Interviewer: The target is a ribosomal subunit interface protein from Bacteroidota.

Its sequence, possibly a single domain: MEKFNLNIKYNKQNLALEVKEYLHHSHQRCKIEVFQDEKLLVSFNPDDHETLSVCQNPAQLDNKLVHLIADKIEEKIDLLG

The starting antibody Fv, numbered sequentially along each chain: VH: EVQLVQSGPELKKPGASVKVSCKASGYTSTNYKMNWVRQAPGQGLEWMGWIRTGIGWITYADDFKGRFVFSLDTSVSTAYLQISSLKAEDTAVYYCERKGLRDNWGQGTLVTVSS VL: DIQVTQSPSSLSASVGDRVTITCITSTDVGDFLNWYQQKPGKVPKLLISGASSLQPGVPSRFSGSGSGTDFTLTISSLQPEDVATYYCLQVEDQIRTFGQGTKVEIK

Folding the sequences together gives this model.
């Protein structure tokens, strides 16, 4: 499991988020999970086009924020196979 | 693996328009993201902006607000850059680029604008 | 927009030399800075993401360091195939900004 932090500026707020990337995933856990204050906000899996697709969105984040988070994660990690 | 194939070179007169295409092989429609990058002859790279499908989110760098328009036709997995009212200073190679979990570049499209 | 100042604009070095290229950003970008290589007549290629993470297939003589506003690309032992222009790109902001480029040549 790899971890790193993100700071996201959205709607004039600074969101301090923690990203957890799992080397191995299960059917019940998505490969990438995003937390704020230890609460799961949104999770992602890689898709067939080597980008992140939403797996779960329990915090019901709006699509623009979800895409901004995914973009920042994609700038940090590569799918190496 | 996604591959990006761009349309061929264009020779245009000032005042004309051009539409550059960038076809993404193996792509389906819902999470398409595409950046556009310009490189004038002998000059450096300029980030122009990006388009993301599904939500219609388009961002232009300040120098590219106006005559530059990004669009997407998801039925053929093709992004477009349209430049209107062409000027001599628009002469450049235009790249499409996609940074997802891997970085992919189109081969570039030379647009030449001369009288 | 975040300004990115890259230096030097060009350099000439001998095979085996250590080469250092710097980028300075006008605001703190954390480690959201990428390095690209563009060989003559070729499309750009990503070398380093996240300030310091080497891309697959990139020789280990390339390294990146820095965070915040000051970033460095280092080639520990310059090789003939490293003749290229190198660019940094900040990716912290939605509007990305390239440095001006550093042209590296062999003496």
């Amino acid at each position: 499991m790899e971890k790193f932090n993100l700071n996201i500026k959205y709607n004039k707020q600074n969101l301090a988020l923690e990203v957890k990337e799992y080397l191995h995933h299960s059917h019940q856990r998505c490969k990438i999970e995003v937390f704020q204050d230890e609460k799961l906000l949104v999770s992602f899996n890689p898709d067939d086009h080597e980008t992140l697709s939403v797996c779960q969105n329990p915090a019901q984040l709006d699509n623009k924020l979800v895409h901004l988070i995914a973009d920042k994660i994609e700038e940090k990690i590569d799918l190496l196979g | 693996e996604v591959q990006l194939v761009q349309s061929g070179p264009e020779l245009k007169k000032p005042g004309a328009s051009v539409k550059v295409s960038c076809k993404a092989s193996g792509y389906t429609s819902t999470n398409y993201k595409m950046n556009w990058v310009r490189q004038a002859p002998g000059q450096g790279l300029e980030w122009m902006g990006w388009i993301r499908t599904g939500i219609g989110w388009i961002t232009y760098a300040d120098d590219f607000k106006g005559r530059f328009v990004f669009s997407l036709d998801t039925s053929v997995s093709t992004a477009y850059l349209q430049i209107s009212s062409l000027k001599a200073e628009d002469t450049a190679v235009y790249y499409c680029e996609r940074k997802g979990l891997r970085d992919n570049w189109g081969q570039g499209t030379l647009v030449t604008v001369s009288s | 927009d975040i300004q990115v100042t890259q230096s030097p604009s060009s350099l000439s070095a001998s095979v085996g030399d250590r080469v250092t290229i710097t980028c300075i950003t006008s605001t703190d970008v954390g480690d959201f800075l990428n390095w690209y290589q563009q060989k003559p007549g070729k499309v750009p290629k990503l070398l380093i993401s996240g300030a310091s993470s080497l891309q697959p297939g990139v020789p280990s003589r390339f390294s990146g360091s820095g965070s915040g506003t000051d970033f460095t690309l280092t080639i520990s032992s310059l090789q003939p195939e490293d003749v290229a222009t190198y660019y940094c790109l900040q990716v912290e902001d939605q509007i990305r900004t390239f440095g001006q480029g550093t042209k590296v040549e062999i003496k």

Designer: Every structure and change in binding here is a prediction, not a measurement.

Interviewer: What does VH Asn31→Thr do?

Designer: Predicted binding is essentially unchanged. In CDR-H1, asparagine only grazes target Thr51, Leu52 and His67, and threonine is just as loosely placed near Asp47, His49 and Thr51. The starting design remains the incumbent.

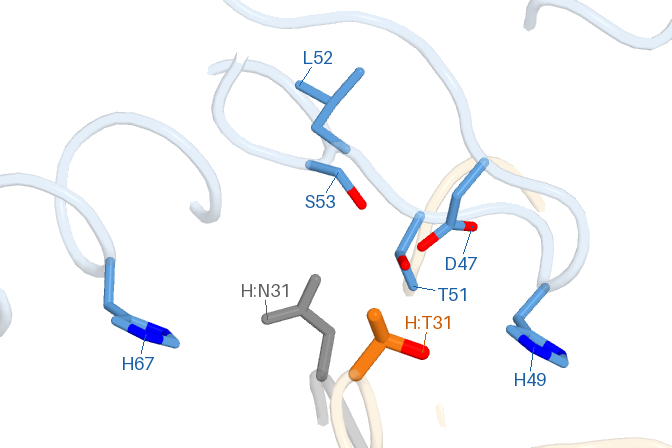
VH Asn31→Thr near target His49, Thr51 and His67, with the old side chain gray, the new one orange and target residues blue. The close-ups each come from a single predicted structure, whose polar contacts are dashed; the text follows the consensus of the predictions, so the two can differ.

Interviewer: And VH Ile55→Phe and Lys99→Phe with VL Asp31→Lys?

Designer: The variant is far inferior by the score, with no reliable pose. In the incumbent, VH Ile55 rests on target Asn63 and His67, VH Lys99 hydrogen-bonds to the Glu74 backbone, and VL Asp31 pairs with Lys76. Added bulk or charge reversal could be responsible, but no mutation is isolated.

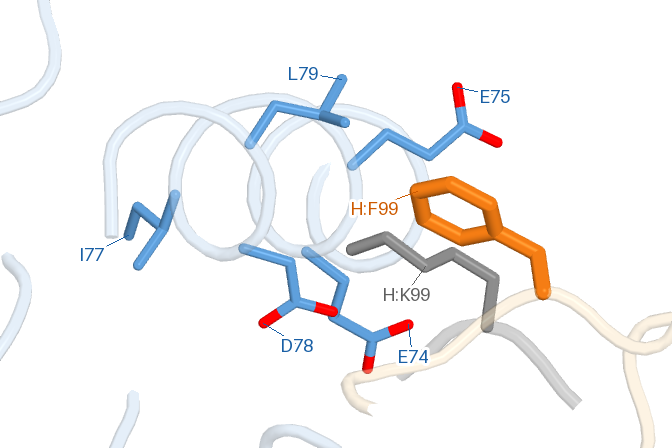
VH Lys99→Phe with target Glu74 and Glu75.

Interviewer: What about VH Lys99→Arg, in CDR-H3?

Designer: It is predicted to diminish binding. Arginine keeps lysine's bond to the target Glu74 backbone and its packing on Glu75, and adds a salt bridge to Glu75. Those contacts don't explain the loss.

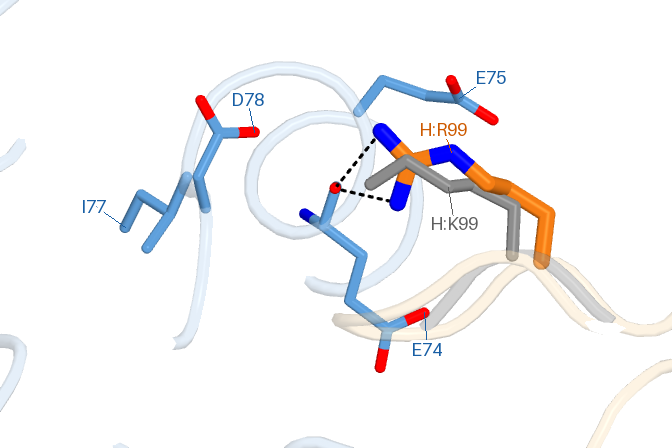
VH Lys99→Arg beside target Glu74 and Glu75.

Interviewer: How does VH Tyr27→Asn compare?

Designer: It is computed to be neutral, so tyrosine stays. The CDR-H1 ring lies against target His49, whereas asparagine hardly reaches it, suggesting that this packing contributes little.

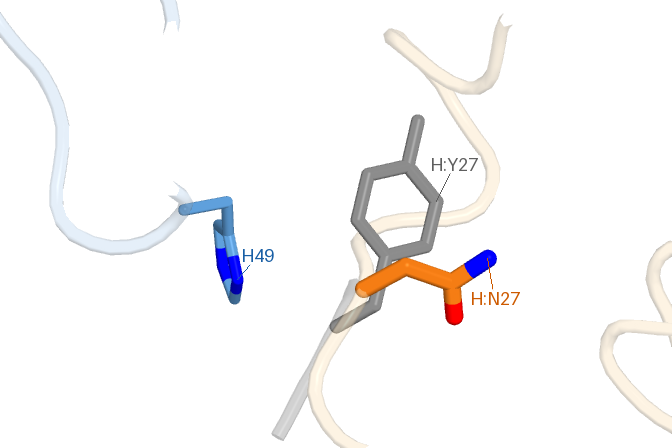
VH Tyr27→Asn near target His49.

Interviewer: And VH Lys99→Val?

Designer: Predicted binding is greatly reduced. Short, uncharged valine loses the bond to target Glu74 and only brushes Glu75. Nearby VH Leu101 gains contact with Glu75 and Asp78 but lets go of Pro46 and Glu50, so the long side chain may help position the loop.

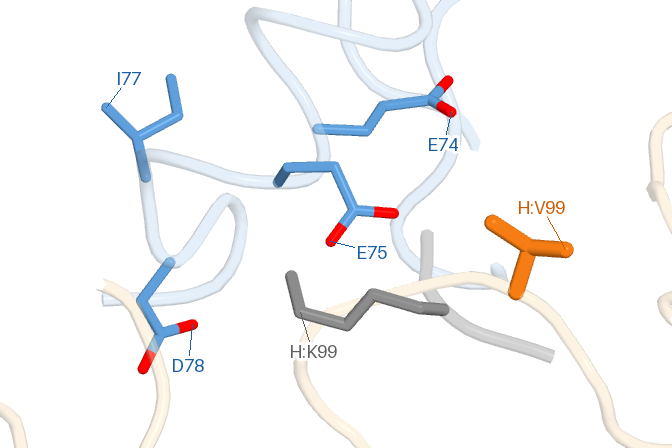
VH Lys99→Val with target Glu74 and Glu75.

Interviewer: What happens with VL Val91→Leu?

Designer: It underperforms badly in silico. Valine in CDR-L3 sits against target Glu75, while the leucine variant has no dependable pose. There may be no room for a longer side chain.

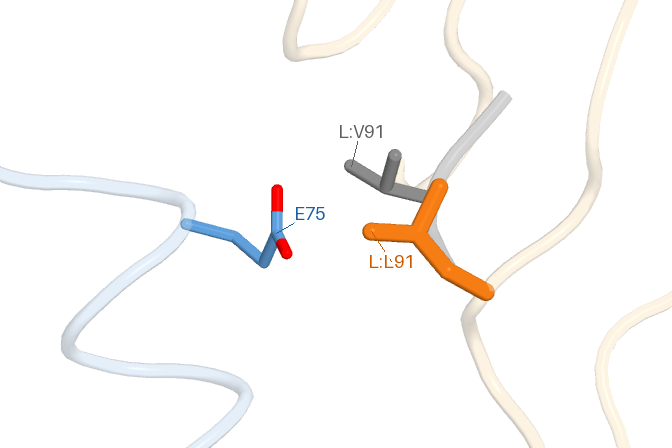
VL Val91→Leu beside target Glu75.

Interviewer: Take VH Tyr27→Phe, Lys99→Phe and Leu101→Val together.

Designer: They are computed to be highly unfavorable, and the pose is uncertain. The incumbent's VH Leu101 nestles among target Pro46, Leu52, Ile77 and Leu79. Valine might underfill that hydrophobic patch, and phenylalanine at 99 cannot make lysine's hydrogen bond, but their effects can't be separated.

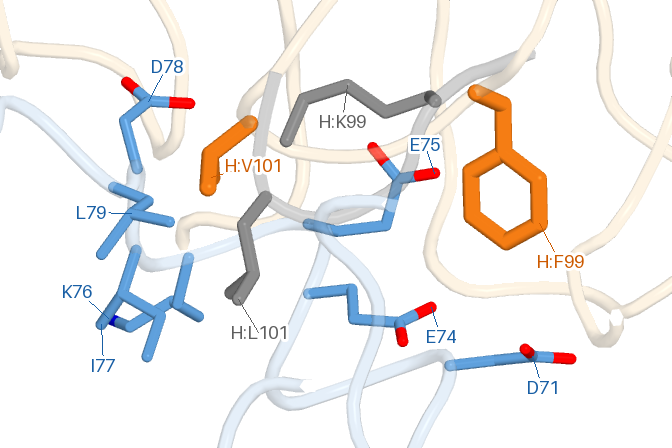
VH Leu101→Val and Lys99→Phe, laid onto the earlier design's pose, near target Glu74, Glu75 and Leu79.

Interviewer: What about VH Arg102→Gln with VL Asp31→Leu and Gly50→Asn?

Designer: This variant is inferior by the score. The salt bridges from VH Arg102 to target Glu50 and from VL Asp31 to Lys76 disappear. VL Asn50 reaches target Leu79, but the pose shifts, and new CDR-H1 contacts apparently don't make up for the losses.

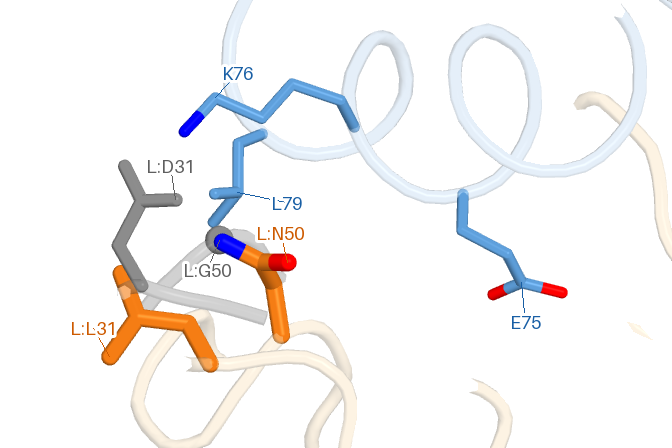
VL Gly50→Asn and Asp31→Leu with target Glu75, Lys76 and Leu79.

Interviewer: And VH Gly26→Ser and Tyr27→Lys with VL Glu92→Leu?

Designer: Together they are predicted to diminish binding. VH Ser26, like glycine, merely skims target His49, and VH Lys27 gives up the packing there. VL Leu92 keeps the backbone bond to target Lys72 but loses the salt bridge. Which change matters is unresolved.

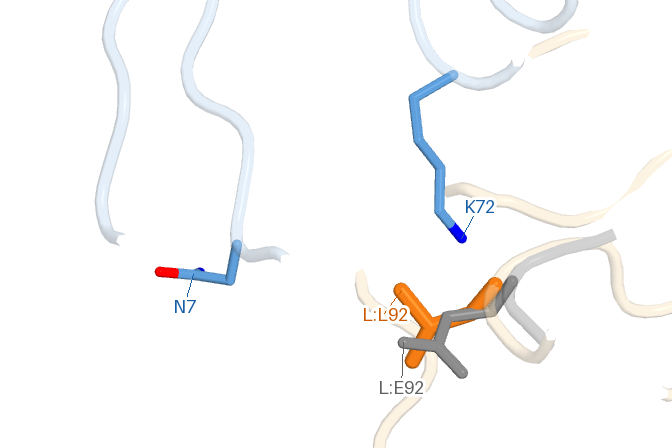
VL Glu92→Leu near target Asn7 and Lys72.

Interviewer: What does VH Arg52→Asp do in CDR-H2?

Designer: Predicted binding is improved, making this the new incumbent. Arginine packs on target His67 and forms a salt bridge with Asp71. Aspartate gives up that bridge but keeps the packing and hydrogen-bonds to His67. A short acceptor seems to suit the histidine, while VH Lys33 still pairs with Asp71.

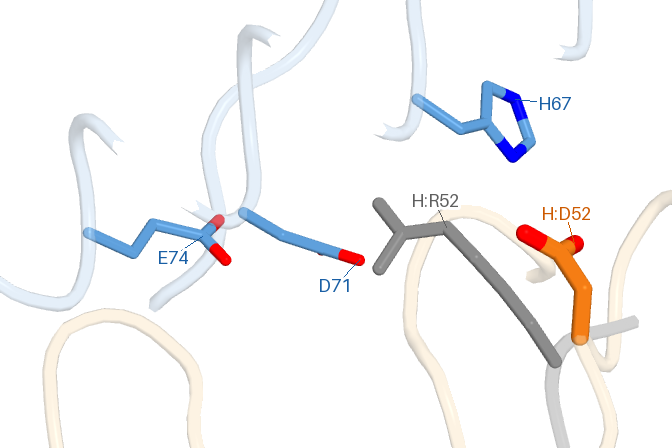
VH Arg52→Asp with target His67, Asp71 and Glu74.

Interviewer: On that background, how does VL Gly50→Arg fare?

Designer: It underperforms in silico. Glycine in CDR-L2 scarcely meets target Glu75, while arginine presses on Glu75 and Lys76 and bonds to the Lys76 backbone. VH Lys99 gains a salt bridge to Glu75, but VH Lys33 loses its bridge to Asp71, which may outweigh the additions.

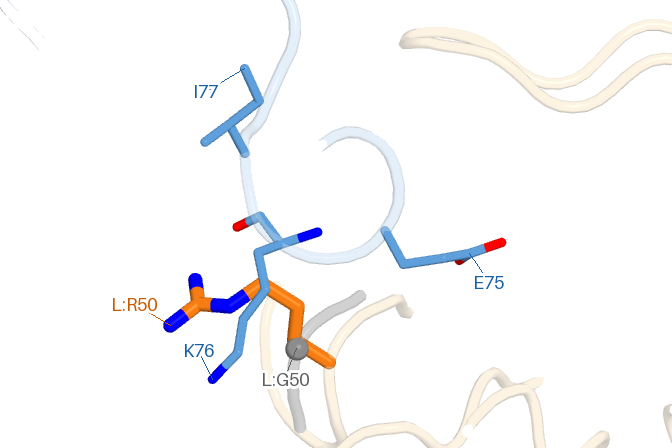
VL Gly50→Arg beside target Glu75 and Lys76.

Interviewer: And VL Phe32→Leu?

Designer: Predicted binding is reduced. The CDR-L1 ring covers target Leu6, Lys72, Glu75 and Lys76. Leucine retains only the lysines, and VL Asp31 stops packing on Lys76. A broad aromatic face probably fits this surface better.

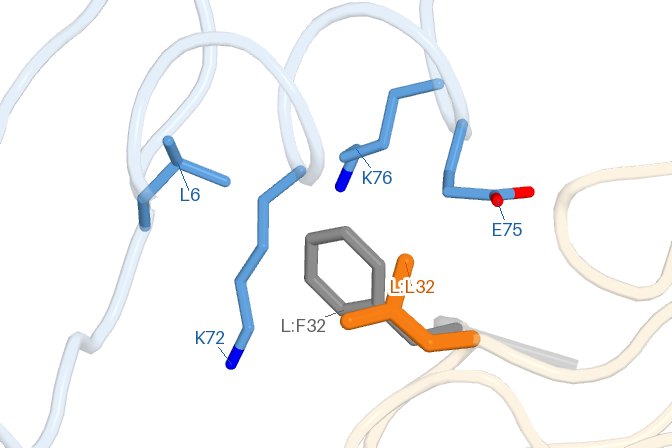
VL Phe32→Leu with target Leu6, Lys72, Glu75 and Lys76.

Interviewer: What about VL Leu54→Phe?

Designer: It ties with the incumbent by the score and isn't kept. Leucine in CDR-L2 only grazes target Asp78, and phenylalanine makes no lasting contact. VH Arg102 slips off target Leu79 at no evident cost.

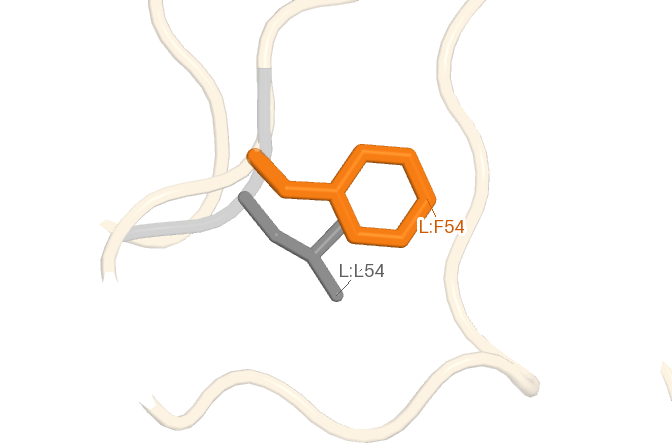
VL Leu54→Phe, with no target residue close enough to be drawn.

Interviewer: How does VH Lys99→Ser do?

Designer: It is computed to be unfavorable. Serine loses the bond to the target Glu74 backbone and hardly reaches Asp71 or Glu75. VH Leu101 also moves onto target Asp78 and off Pro46, Leu52 and Leu79. As with valine, shortening 99 appears to unsettle the loop.

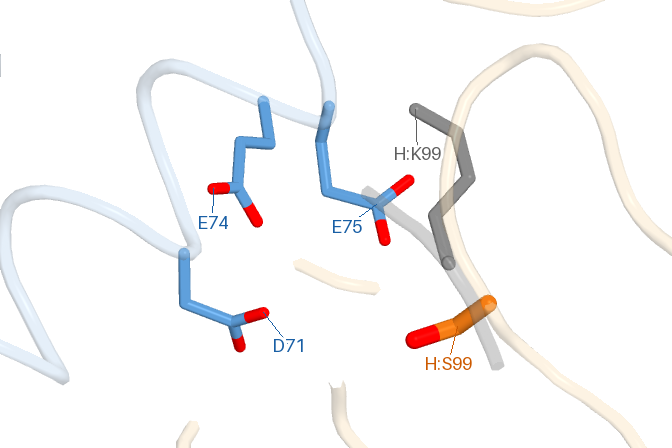
VH Lys99→Ser near target Asp71, Glu74 and Glu75.

Interviewer: And VH Tyr27→Val?

Designer: Predicted binding holds about level, and the incumbent stands. Valine packs on target His49 as tyrosine does, another sign that the ring is dispensable.

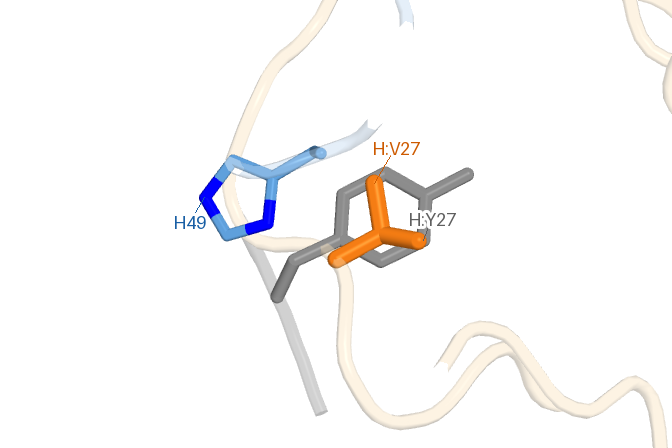
VH Tyr27→Val beside target His49.

Interviewer: What about VH Leu101→Ile with VL Gly50→Phe and Arg96→Ile?

Designer: The variant is much inferior by the score, and no trustworthy pose emerges. It changes the branching at the hydrophobic patch, adds bulk near target Glu75, and removes the charge that VL Arg96 pairs with Glu75. Any of these could contribute.

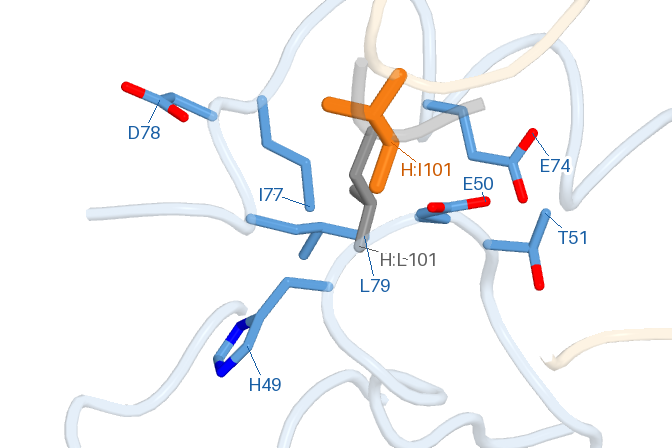
VH Leu101→Ile with target Glu50, Thr51, Ile77 and Leu79.

Interviewer: And VH Leu101→Phe?

Designer: It is predicted to boost binding and joins VH Asp52 in the incumbent. Phenylalanine keeps the backbone bond to target Glu50 and most of leucine's packing, trading Pro46 for Asp78 and Leu80. The ring probably fills the patch more completely. VH Arg102 also switches its salt bridge from target Glu50 to Asp78, and VH Lys99 pairs with Glu75.

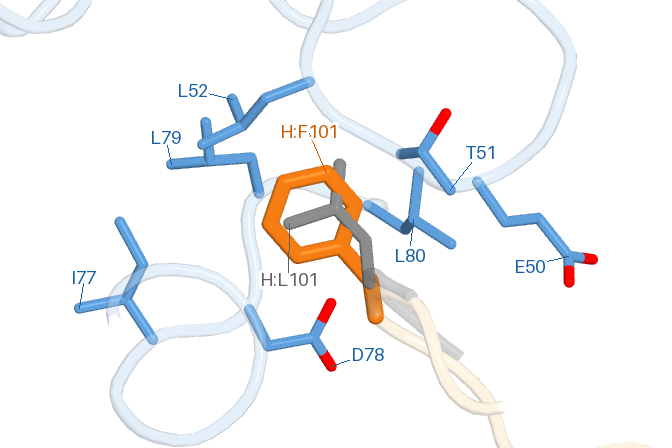
VH Leu101→Phe among target Leu52, Ile77, Leu79 and Leu80.

Interviewer: What do VH Asn31→Thr, Tyr32→Asn and Lys99→Arg do together?

Designer: They outperform the incumbent in silico and are kept. Both CDR-H1 positions go from glancing to firm contact: VH Thr31 bonds to the target Leu52 backbone and packs on His67, while VH Asn32 rests on Thr51. VH Gly26 and Thr30 add backbone bonds to target His49 and His67.

VH Arg99 keeps the salt bridge to target Glu75 but loses the Glu74 bond, and VL Glu92 loses its bridge to Lys72. On the starting design, Thr31 alone is neutral and Arg99 alone unfavorable, so the gain may come from Asn32, the combination or the changed background.

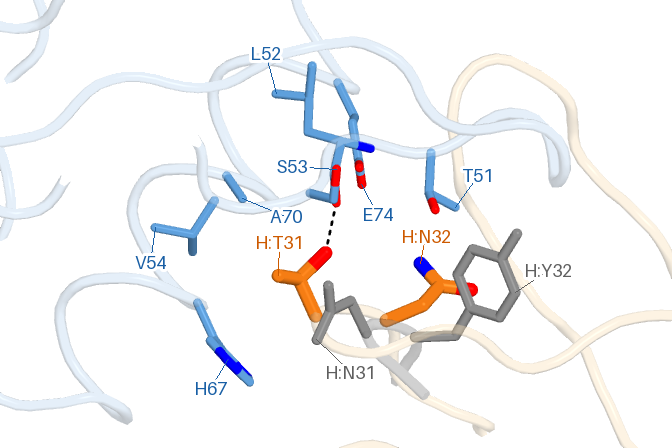
VH Asn31→Thr and Tyr32→Asn with target Thr51, Leu52 and His67.

Interviewer: Which design is best overall?

Designer: That last variant, which is far superior to the start by the score and has a confidently predicted interface. It carries VH Asn31→Thr, Tyr32→Asn, Arg52→Asp, Lys99→Arg and Leu101→Phe, with VL unchanged.

Its sequence: VH: EVQLVQSGPELKKPGASVKVSCKASGYTSTTNKMNWVRQAPGQGLEWMGWIDTGIGWITYADDFKGRFVFSLDTSVSTAYLQISSLKAEDTAVYYCERRGFRDNWGQGTLVTVSS VL: DIQVTQSPSSLSASVGDRVTITCITSTDVGDFLNWYQQKPGKVPKLLISGASSLQPGVPSRFSGSGSGTDFTLTISSLQPEDVATYYCLQVEDQIRTFGQGTKVEIK

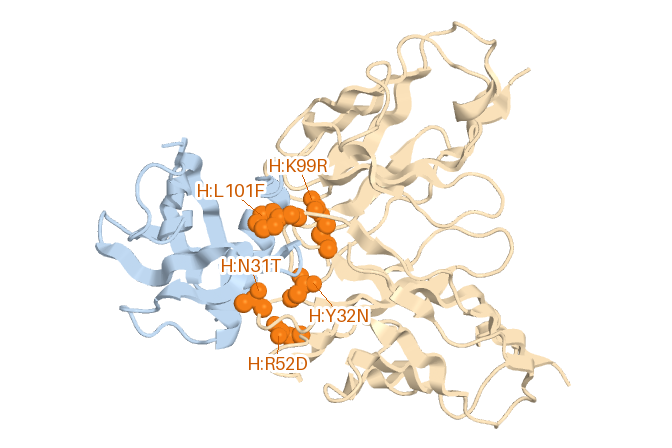
The final complex, with the target pale blue, the binder pale orange and side chains that differ from the start as orange spheres.

Interviewer: What does this target want from a binder?

Designer: The predictions favor a large hydrophobic side chain at VH 101, with phenylalanine covering target Leu52, Ile77, Leu79 and Leu80. They favor a long, positive residue at VH 99 by Glu75, within a set of matched charges: VH Lys33 to target Asp71, VH Arg102 to Asp78 and VL Asp31 to Lys76.

Around target His67 and Thr51, they favor compact polar residues: aspartate at VH 52 and, in combination, threonine and asparagine at VH 31 and 32. On VL, they favor an aromatic ring at 32, valine at 91 and glycine at 50. VH 27 and VL 54 appear tolerant.

They argue against shortening VH 99, shrinking VL 32, crowding VL 50 or 91, and stripping several salt bridges at once.